A patch of protein surface that mixes greasy side chains with charged ones sets a binder an awkward problem: it has to cover the hydrocarbon without stranding a charge away from water or a partner. The site here, on an antitoxin Xre/MbcA/ParS-like toxin-binding domain-containing protein from Gammaproteobacteria, was such a patch, and the binder was a nanobody. All the structures and binding effects below were computed, and only experiments could confirm them.

Target sequence: MNTVYSNRPVSEEVVAKALINTKKELELSNEVVGNIIGVNASTMSRIVKNGHIKNAKTLEASLLLIRVYRSLYAILGGSHEAMRHWLTSQNKHLHGIPILQLQEMVGLVNVVQYLDAMRGRA

Starting nanobody: QVQLQESGGGLVQAGGSLRLSCAASGSDILLLDVGWYRQAPGKEREFVATIKYSGSTNYADSVKGRFTISRDNAKNTVYLQMNSLKPEDTAVYYCAVRDGIWRSSPDRFQYWGQGTQVTVSS

In silico complex, binder last:
Amino acid sequence: MNTVYSNRPVSEEVVAKALINTKKELELSNEVVGNIIGVNASTMSRIVKNGHIKNAKTLEASLLLIRVYRSLYAILGGSHEAMRHWLTSQNKHLHGIPILQLQEMVGLVNVVQYLDAMRGRA
Amino acid sequence: QVQLQESGGGLVQAGGSLRLSCAASGSDILLLDVGWYRQAPGKEREFVATIKYSGSTNYADSVKGRFTISRDNAKNTVYLQMNSLKPEDTAVYYCAVRDGIWRSSPDRFQYWGQGTQVTVSS
């Protein structure tokens, strides 16, 4: 395990990097990701550019979105095309389209819980 | 593959109103940015109004305060309410869509309707 010598929390920079990777891999717009994590598109653009997330609630929402990506990756065999299709298809159990559900706070939690249950059954 | 069907055009007296409809199939309009454009004879096609998948709207200066873009998600349809019509509004009106989820920057609209004629007489 690597030793950290920084005076700042490494987890914030690690979360930002993982969020940026998630956005890139899923090809999501700044607007969509910003709506999911509770920031406007301008703030999302600055996060992409600078790699910093300062707000604790934004970090928590970012971790939930990263978990969604990792769960979908595991369930769908690493197929990004299948993940994007799943995100934009009506889902009977979620009562809506997952990518739109993710952009509401309760919806984000519901999608995480749904995918956690799906992984447990697999 | 999105298909668009415009309707609601016609002949109207100056000062009158029309409502144009753009019914979409092949994709959910909640995932799309939808725009209205118009083209008068001998002129280049010009922007009229947009509604982003998020619900955010934008209008050309020439129509602000007179035209309203809206949508009915249950009918998968976008509307352009045109009030206080002027002879200068005479044109073929086109609806157009682009993917609202998967893009971070402006781009050309990808799918276009066939157009509906609006004629405003003096």

Residues are numbered sequentially along each chain, with no antibody numbering scheme. The target's helices presented Glu31, Val32, Asn35, Arg84, Thr88, Ile99, Leu100 and Gln103, and its loops added Glu27, Leu28, Ser29 and Ile97.

The nanobody began with all three binding loops on this site. In CDR1, Asp28 lay against target Ile97, Leu30 against Leu100, and Leu31 against Thr88 and Leu100. In CDR2, Lys52 formed a salt bridge with target Glu31, while Tyr53 rested on Glu31, Val32, Leu100 and Gln103, hydrogen bonding to the last. CDR3 contributed Ile101 and Trp102. Each mutant was made from, and compared with, the best design so far, called the parent sequence.

The first mutant, Ser104→Asn in CDR3, ranked about the same as the parent sequence. Serine had no steady contact with the target, and the longer asparagine only grazed target Glu27. Binder Trp102 also came to rest on that glutamate, but the changes brought no clear benefit, and serine stayed.

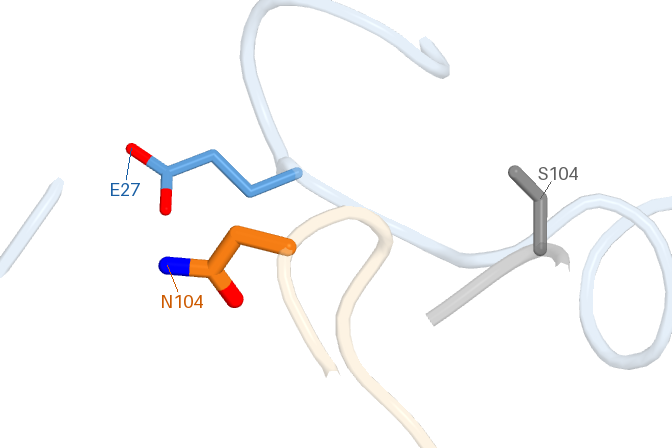
Ser104→Asn near target Glu27, with the old binder laid onto the new pose, the old side chain in gray, the new one in orange and the target in blue. The close-ups each come from a single predicted structure, whose polar contacts are dashed; only those that persist from model to model count as bonds in the text.

Combining Leu30→Val, Leu31→Tyr, Tyr53→Gly and Trp102→Tyr gave a mutant that ranked far worse. The original residues had covered much of the site, including target Leu28, Val32, Thr88 and Leu100. With all three loops altered, the nanobody could no longer be placed reliably, and no one substitution could be blamed.

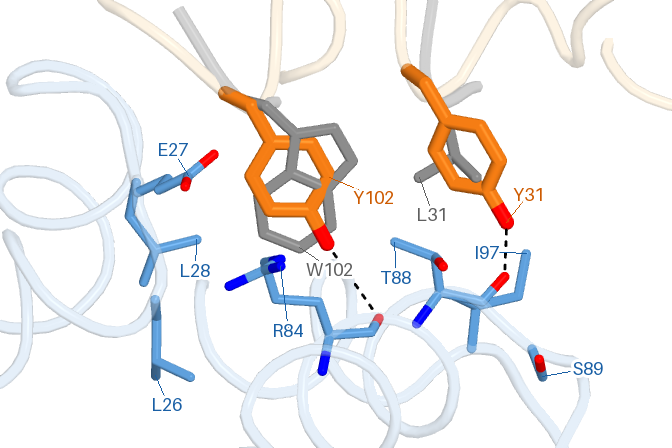
Trp102→Tyr and Leu31→Tyr, with target Glu27, Leu28, Arg84, Thr88 and Ile97.

Ile101→Val, in CDR3, ranked worse. Isoleucine had nestled against target Val32 and Ile99 while its backbone hydrogen bonded to the backbone of target Ser29. Valine is one carbon smaller and may have filled that hydrophobic space less well, though the mutant's position was too uncertain to show it.

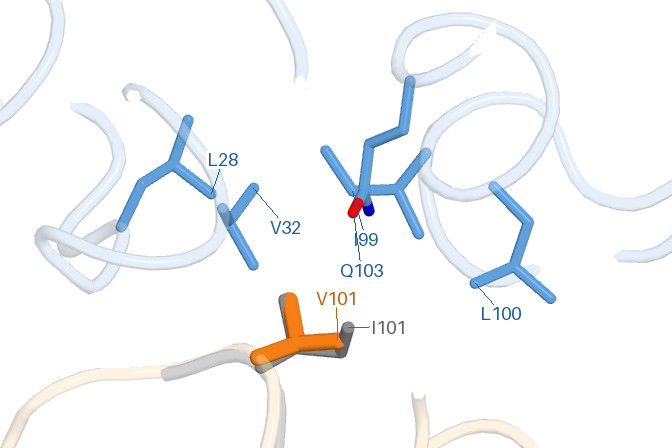
Ile101→Val among target Leu28, Val32, Ile99 and Leu100.

Next door, Trp102→Arg ranked better. Tryptophan had lain across target Leu28, Arg84 and Thr88, whereas arginine ran alongside target Glu27 and formed a salt bridge with it. Pairing with that acid apparently outweighed both the lost aromatic packing and the nearby positive charge of target Arg84. Arg102 entered the parent sequence.

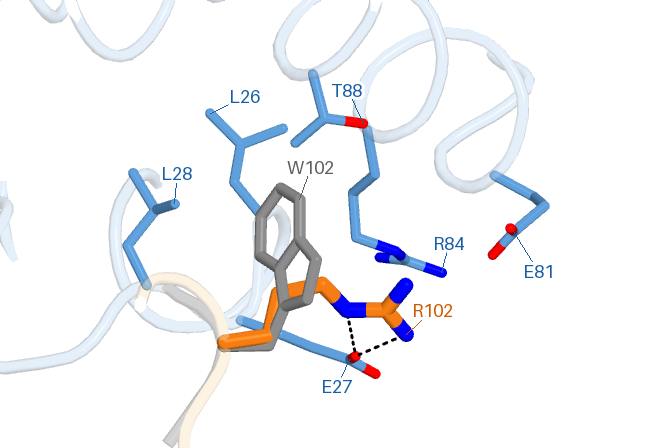
Trp102→Arg, with target Glu27, Leu28, Arg84 and Thr88.

A mutant carrying Asp28→Ile, Leu31→Phe, Lys52→Glu and Ile101→Tyr ranked far worse and had no dependable binding geometry. It put an acid where lysine had paired with target Glu31, and rings where aliphatic side chains had met target Ile97, Ile99 and Leu100. Repulsion and crowding were both plausible causes.

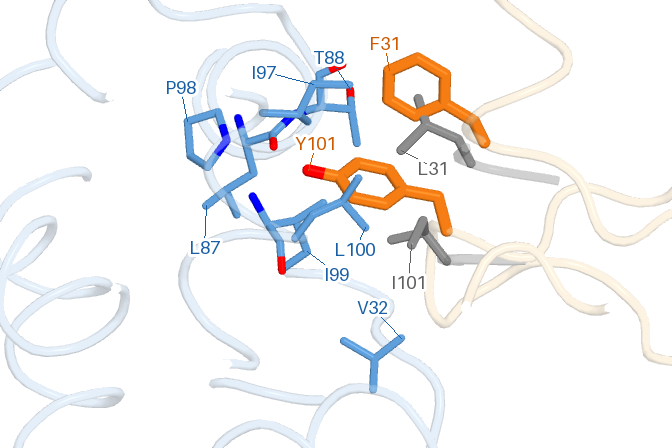
Ile101→Tyr and Leu31→Phe laid onto the earlier pose, near target Val32, Thr88, Ile97, Ile99 and Leu100.

Leu30→Val, Leu31→Tyr, Lys52→Asn and Ile101→Leu together also ranked far worse. Neutral asparagine could not replace the salt bridge to target Glu31, and the other substitutions reshaped the surface that had fitted target Ile99 and Leu100. How this mutant would sit remained unresolved, as did the cost of each change.

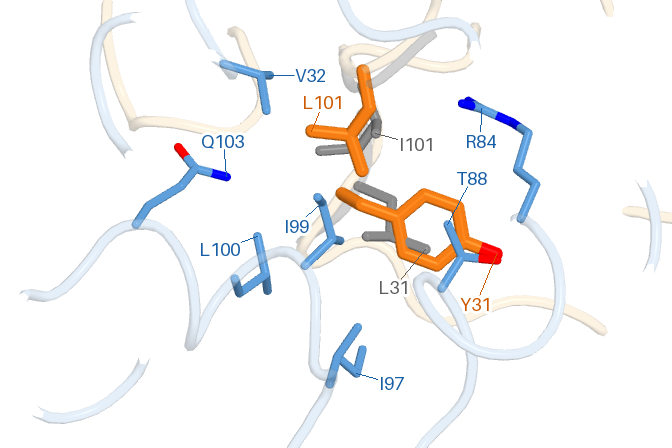
Ile101→Leu and Leu31→Tyr, with target Val32, Thr88, Ile97, Ile99 and Leu100.

The set Asp28→Leu, Lys52→Phe, Tyr53→Arg and Gly100→Asp ranked far worse, with no trustworthy placement on the target. In the parent sequence, binder Asp28 and Gly100 made only glancing contact, but Lys52 paired with target Glu31, and Tyr53 now hydrogen bonded to both Asn35 and Gln103. That made the CDR2 substitutions natural suspects, without clearing the others.

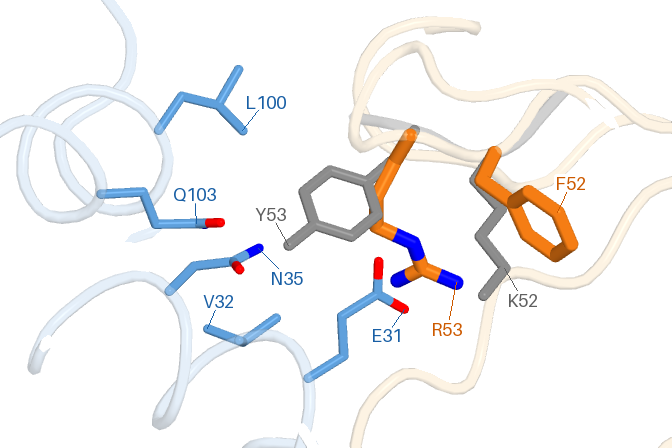
Tyr53→Arg and Lys52→Phe superimposed on the earlier pose, beside target Glu31, Asn35, Leu100 and Gln103.

With Gly100→Pro in CDR3, the design ranked better. Glycine had only brushed target Ser29 and Val32, while the proline's backbone accepted a hydrogen bond from Ser29. Elsewhere, binder Leu30 gained packing on target Ile97 and binder Arg103 on target Glu27 and Leu28, although Tyr53 drew away from target Val32. Proline restricts backbone motion, so it may have held the loop in a shape suited to the site. It was carried forward.

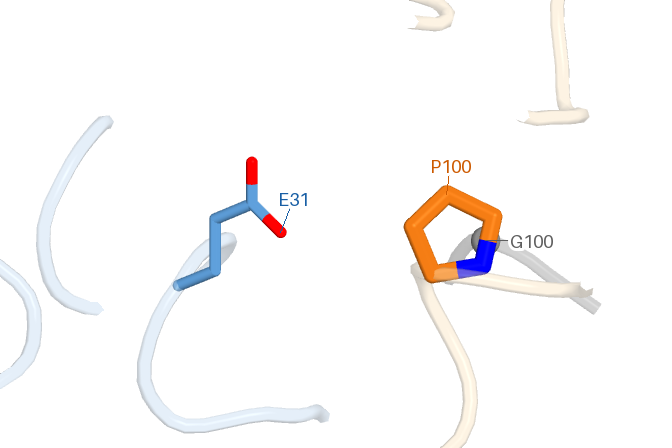
Gly100→Pro, with target Glu31.

Val34→Thr in CDR1 left the ranking essentially unchanged. Neither of these similarly shaped side chains had a lasting contact with the target, so the new hydroxyl presumably had nothing to offer the interface. The parent sequence kept valine.

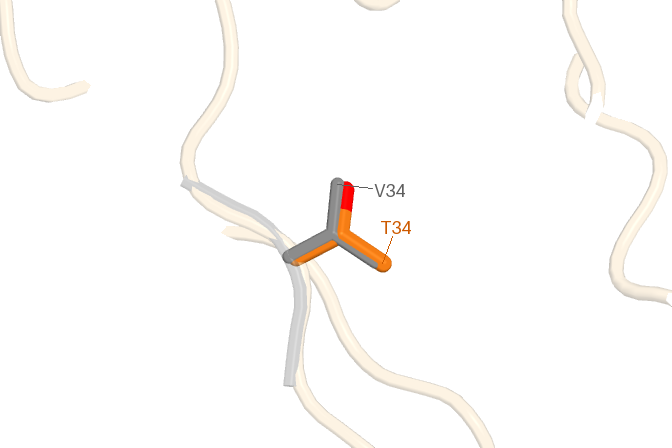
Val34→Thr, with no target residue close enough to be drawn.

On its own, Tyr53→Gly ranked far worse. The CDR2 tyrosine had packed against target Leu100 and Gln103 and hydrogen bonded to Asn35 and Gln103, and glycine kept none of this. Binder Arg103 also lost its packing on target Leu28, and a new salt bridge from binder Arg98 to target Glu31 did not make up the difference. A ring with a polar tip seemed well matched to this half-greasy, half-polar corner.

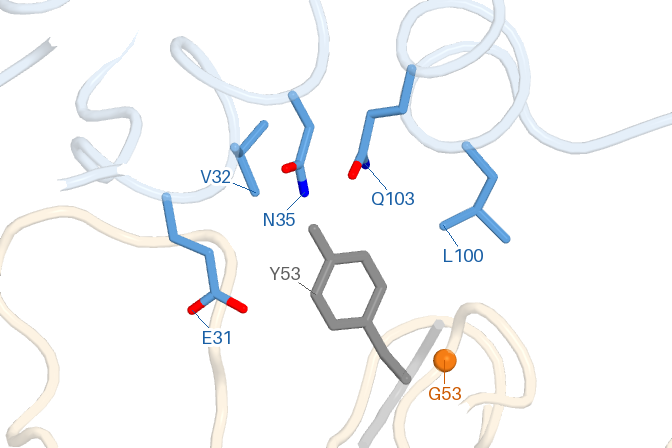
Tyr53→Gly among target Glu31, Val32, Asn35, Leu100 and Gln103.

The mutant with Asp28→Lys, Leu30→Ile, Leu31→Asp and Ile101→Leu ranked far worse and could not be positioned with confidence. Binder Leu31 had been tucked against target Thr88, Ile97 and Leu100, where aspartate would be expected to pay heavily for shedding water. The other substitutions could have contributed too.

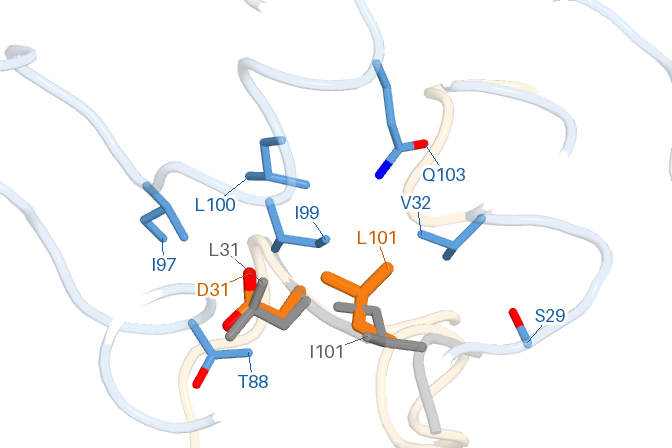
Ile101→Leu and Leu31→Asp laid onto the earlier pose, with target Val32, Thr88, Ile97, Ile99 and Leu100.

Leu30→Trp in CDR1 ranked far worse. Leucine had touched target Ile97 and Leu100, while tryptophan kept only Ile97. Its broad, rigid ring probably fitted this spot poorly, despite offering more hydrophobic surface.

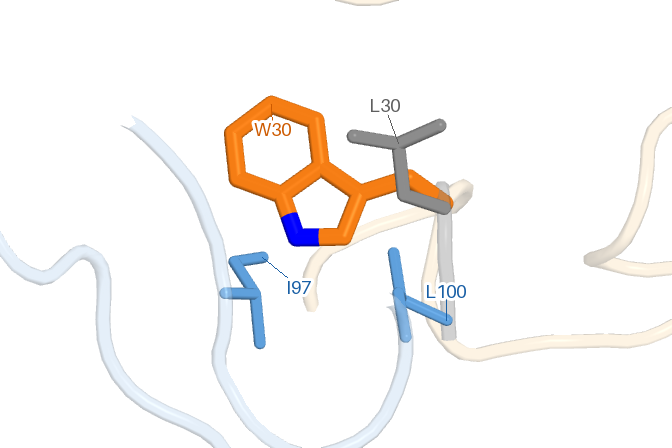
Leu30→Trp beside target Ile97 and Leu100.

In the same loop, Asp28→Gly ranked far worse, leaving the nanobody's placement in doubt. Aspartate had scarcely reached target Ile97, so direct contacts did not explain the drop. One possibility was that glycine loosened the loop carrying Leu30 and Leu31.

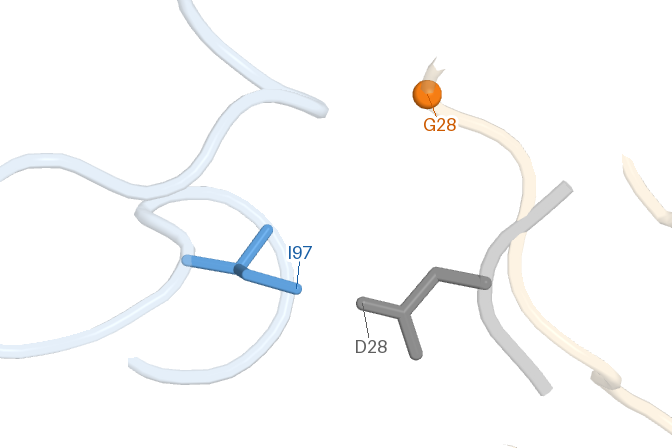
Asp28→Gly overlaid on the earlier pose, near target Ile97.

Made together, Asp28→Thr, Ser54→Thr, Arg103→Pro and Pro106→Gly ranked better. Thr28 skimmed target Ile97 as aspartate had, Thr54 in CDR2 gained a faint contact with target Asn35, and position 106 in CDR3 made no steady contact either way. Pro103 kept arginine's packing on target Glu27 and Leu28. Lacking a backbone NH, it gave up a hydrogen bond to the Glu27 backbone, but it also removed a positive charge close to target Lys23. Less repulsion or a better loop shape may have helped, though no substitution was tested alone. All four joined the parent sequence.

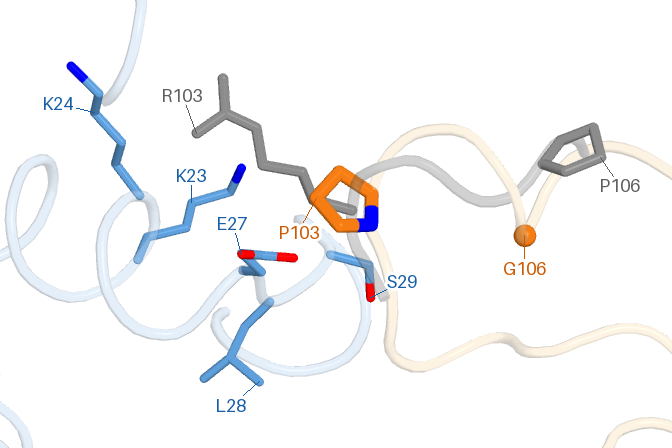
Arg103→Pro and Pro106→Gly, with target Lys23, Glu27, Leu28 and Ser29.

Tyr53→Thr, Ile101→Pro, Arg102→Thr and Pro103→Lys produced a mutant that ranked far worse and had no well-defined arrangement on the target. Proline at 101 could not donate a backbone hydrogen bond to target Ser29, threonine at 102 could not form the salt bridge with target Glu27, and lysine restored a positive charge at 103. Any of these, or the missing tyrosine ring, might have mattered.

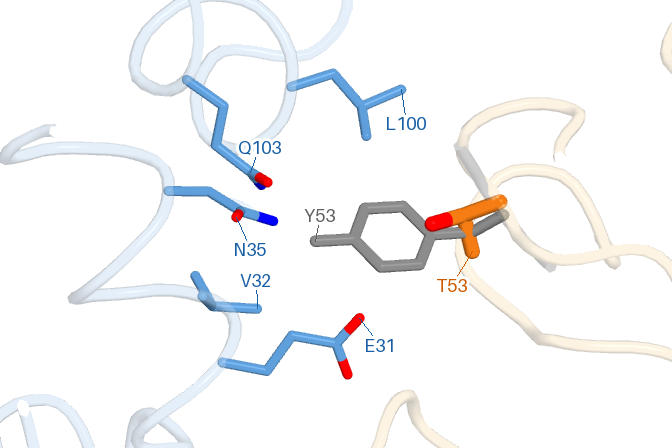
Tyr53→Thr in the combined mutant, laid onto the earlier pose near target Asn35, Leu100 and Gln103.

Tyr53→Thr alone ranked worse. Threonine made only slight contact with target Leu100 and lost the hydrogen bonds to Asn35 and Gln103. Its hydroxyl sits close to the backbone, which suggested that tyrosine's reach mattered along with its polarity.

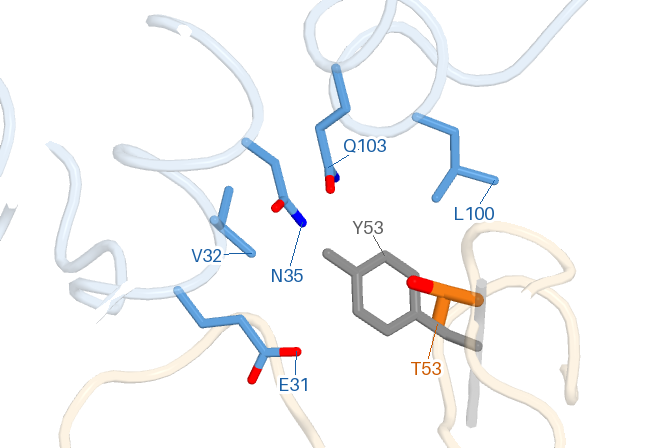
Tyr53→Thr alone, with target Glu31, Val32, Asn35, Leu100 and Gln103.

When Leu30→Arg, Leu31→Ile, Lys52→Asp and Arg102→Lys were combined, the mutant ranked far worse. CDR1 held on: Ile31 kept leucine's contacts, and Arg30 stayed on target Ile97 while adding a hydrogen bond to target Gln90. However, Asp52 lost the salt bridge to target Glu31, and Lys102 lost the one to target Glu27 while remaining beside positive Arg84. The broken charge pairs were a likely cause, though they were not isolated.

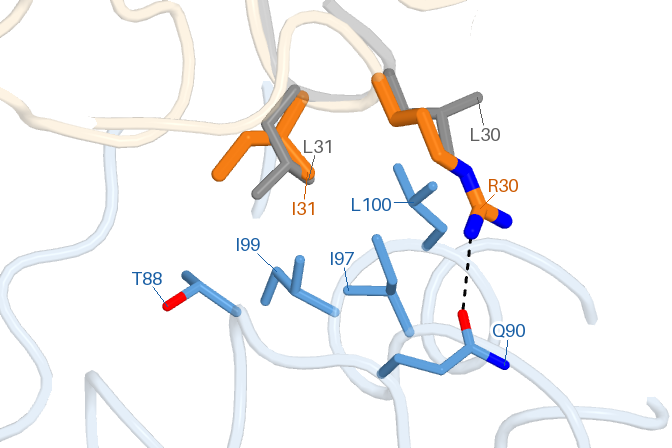
Leu31→Ile and Leu30→Arg, with target Thr88, Gln90, Ile97 and Leu100.

Leu30→Tyr ranked worse. Leucine by now rested only on target Ile97, and tyrosine reached Leu100 as well, but neighbouring binder Leu31 lost its contact with target Thr88. As with tryptophan, an aromatic ring here may have disturbed how CDR1 sat.

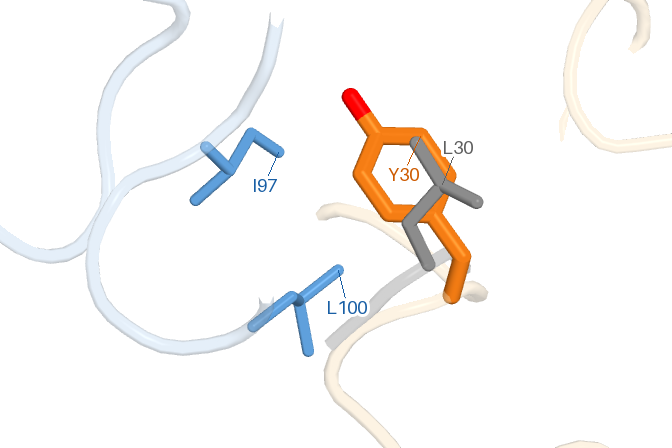
Leu30→Tyr beside target Ile97 and Leu100.

The best design overall carried Asp28→Thr, Ser54→Thr, Gly100→Pro, Trp102→Arg, Arg103→Pro and Pro106→Gly. It ranked far better than the starting nanobody, and its interface was predicted with confidence.

Final sequence: QVQLQESGGGLVQAGGSLRLSCAASGSTILLLDVGWYRQAPGKEREFVATIKYTGSTNYADSVKGRFTISRDNAKNTVYLQMNSLKPEDTAVYYCAVRDPIRPSSGDRFQYWGQGTQVTVSS

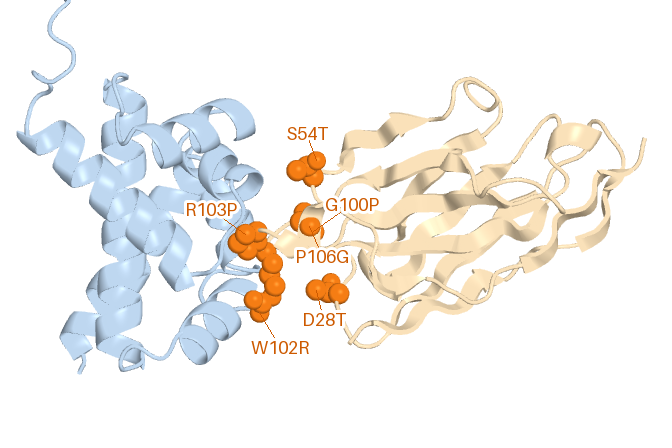
The final complex, with the target in pale blue, the binder in pale orange and the side chains that differ from the start as orange spheres.

For this target, the predictions favored aliphatic side chains of moderate size on the hydrophobic surfaces: binder Leu30 on target Ile97, Leu31 on Thr88, Ile97 and Leu100, and Ile101 on Val32. At binder position 53 they favored tyrosine, which could cover target Leu100 while hydrogen bonding to Asn35 and Gln103. The target's acids were best met by positive charges, with binder Lys52 and Arg98 at Glu31 and Arg102 at Glu27, even though binder Asp33 remained near Glu31 and Arg102 near target Arg84. In CDR3 they favored Pro100, with backbone hydrogen bonds from positions 100 and 101 to target Ser29, while Pro103 on target Glu27 and Leu28 was supported only as part of a group.

The same predictions argued against aromatic rings at binder position 30, glycine at 28, small residues at 53 and shortening Ile101. They also disfavored replacing several of the main contact residues at once, and every combination that removed Lys52 ranked far worse.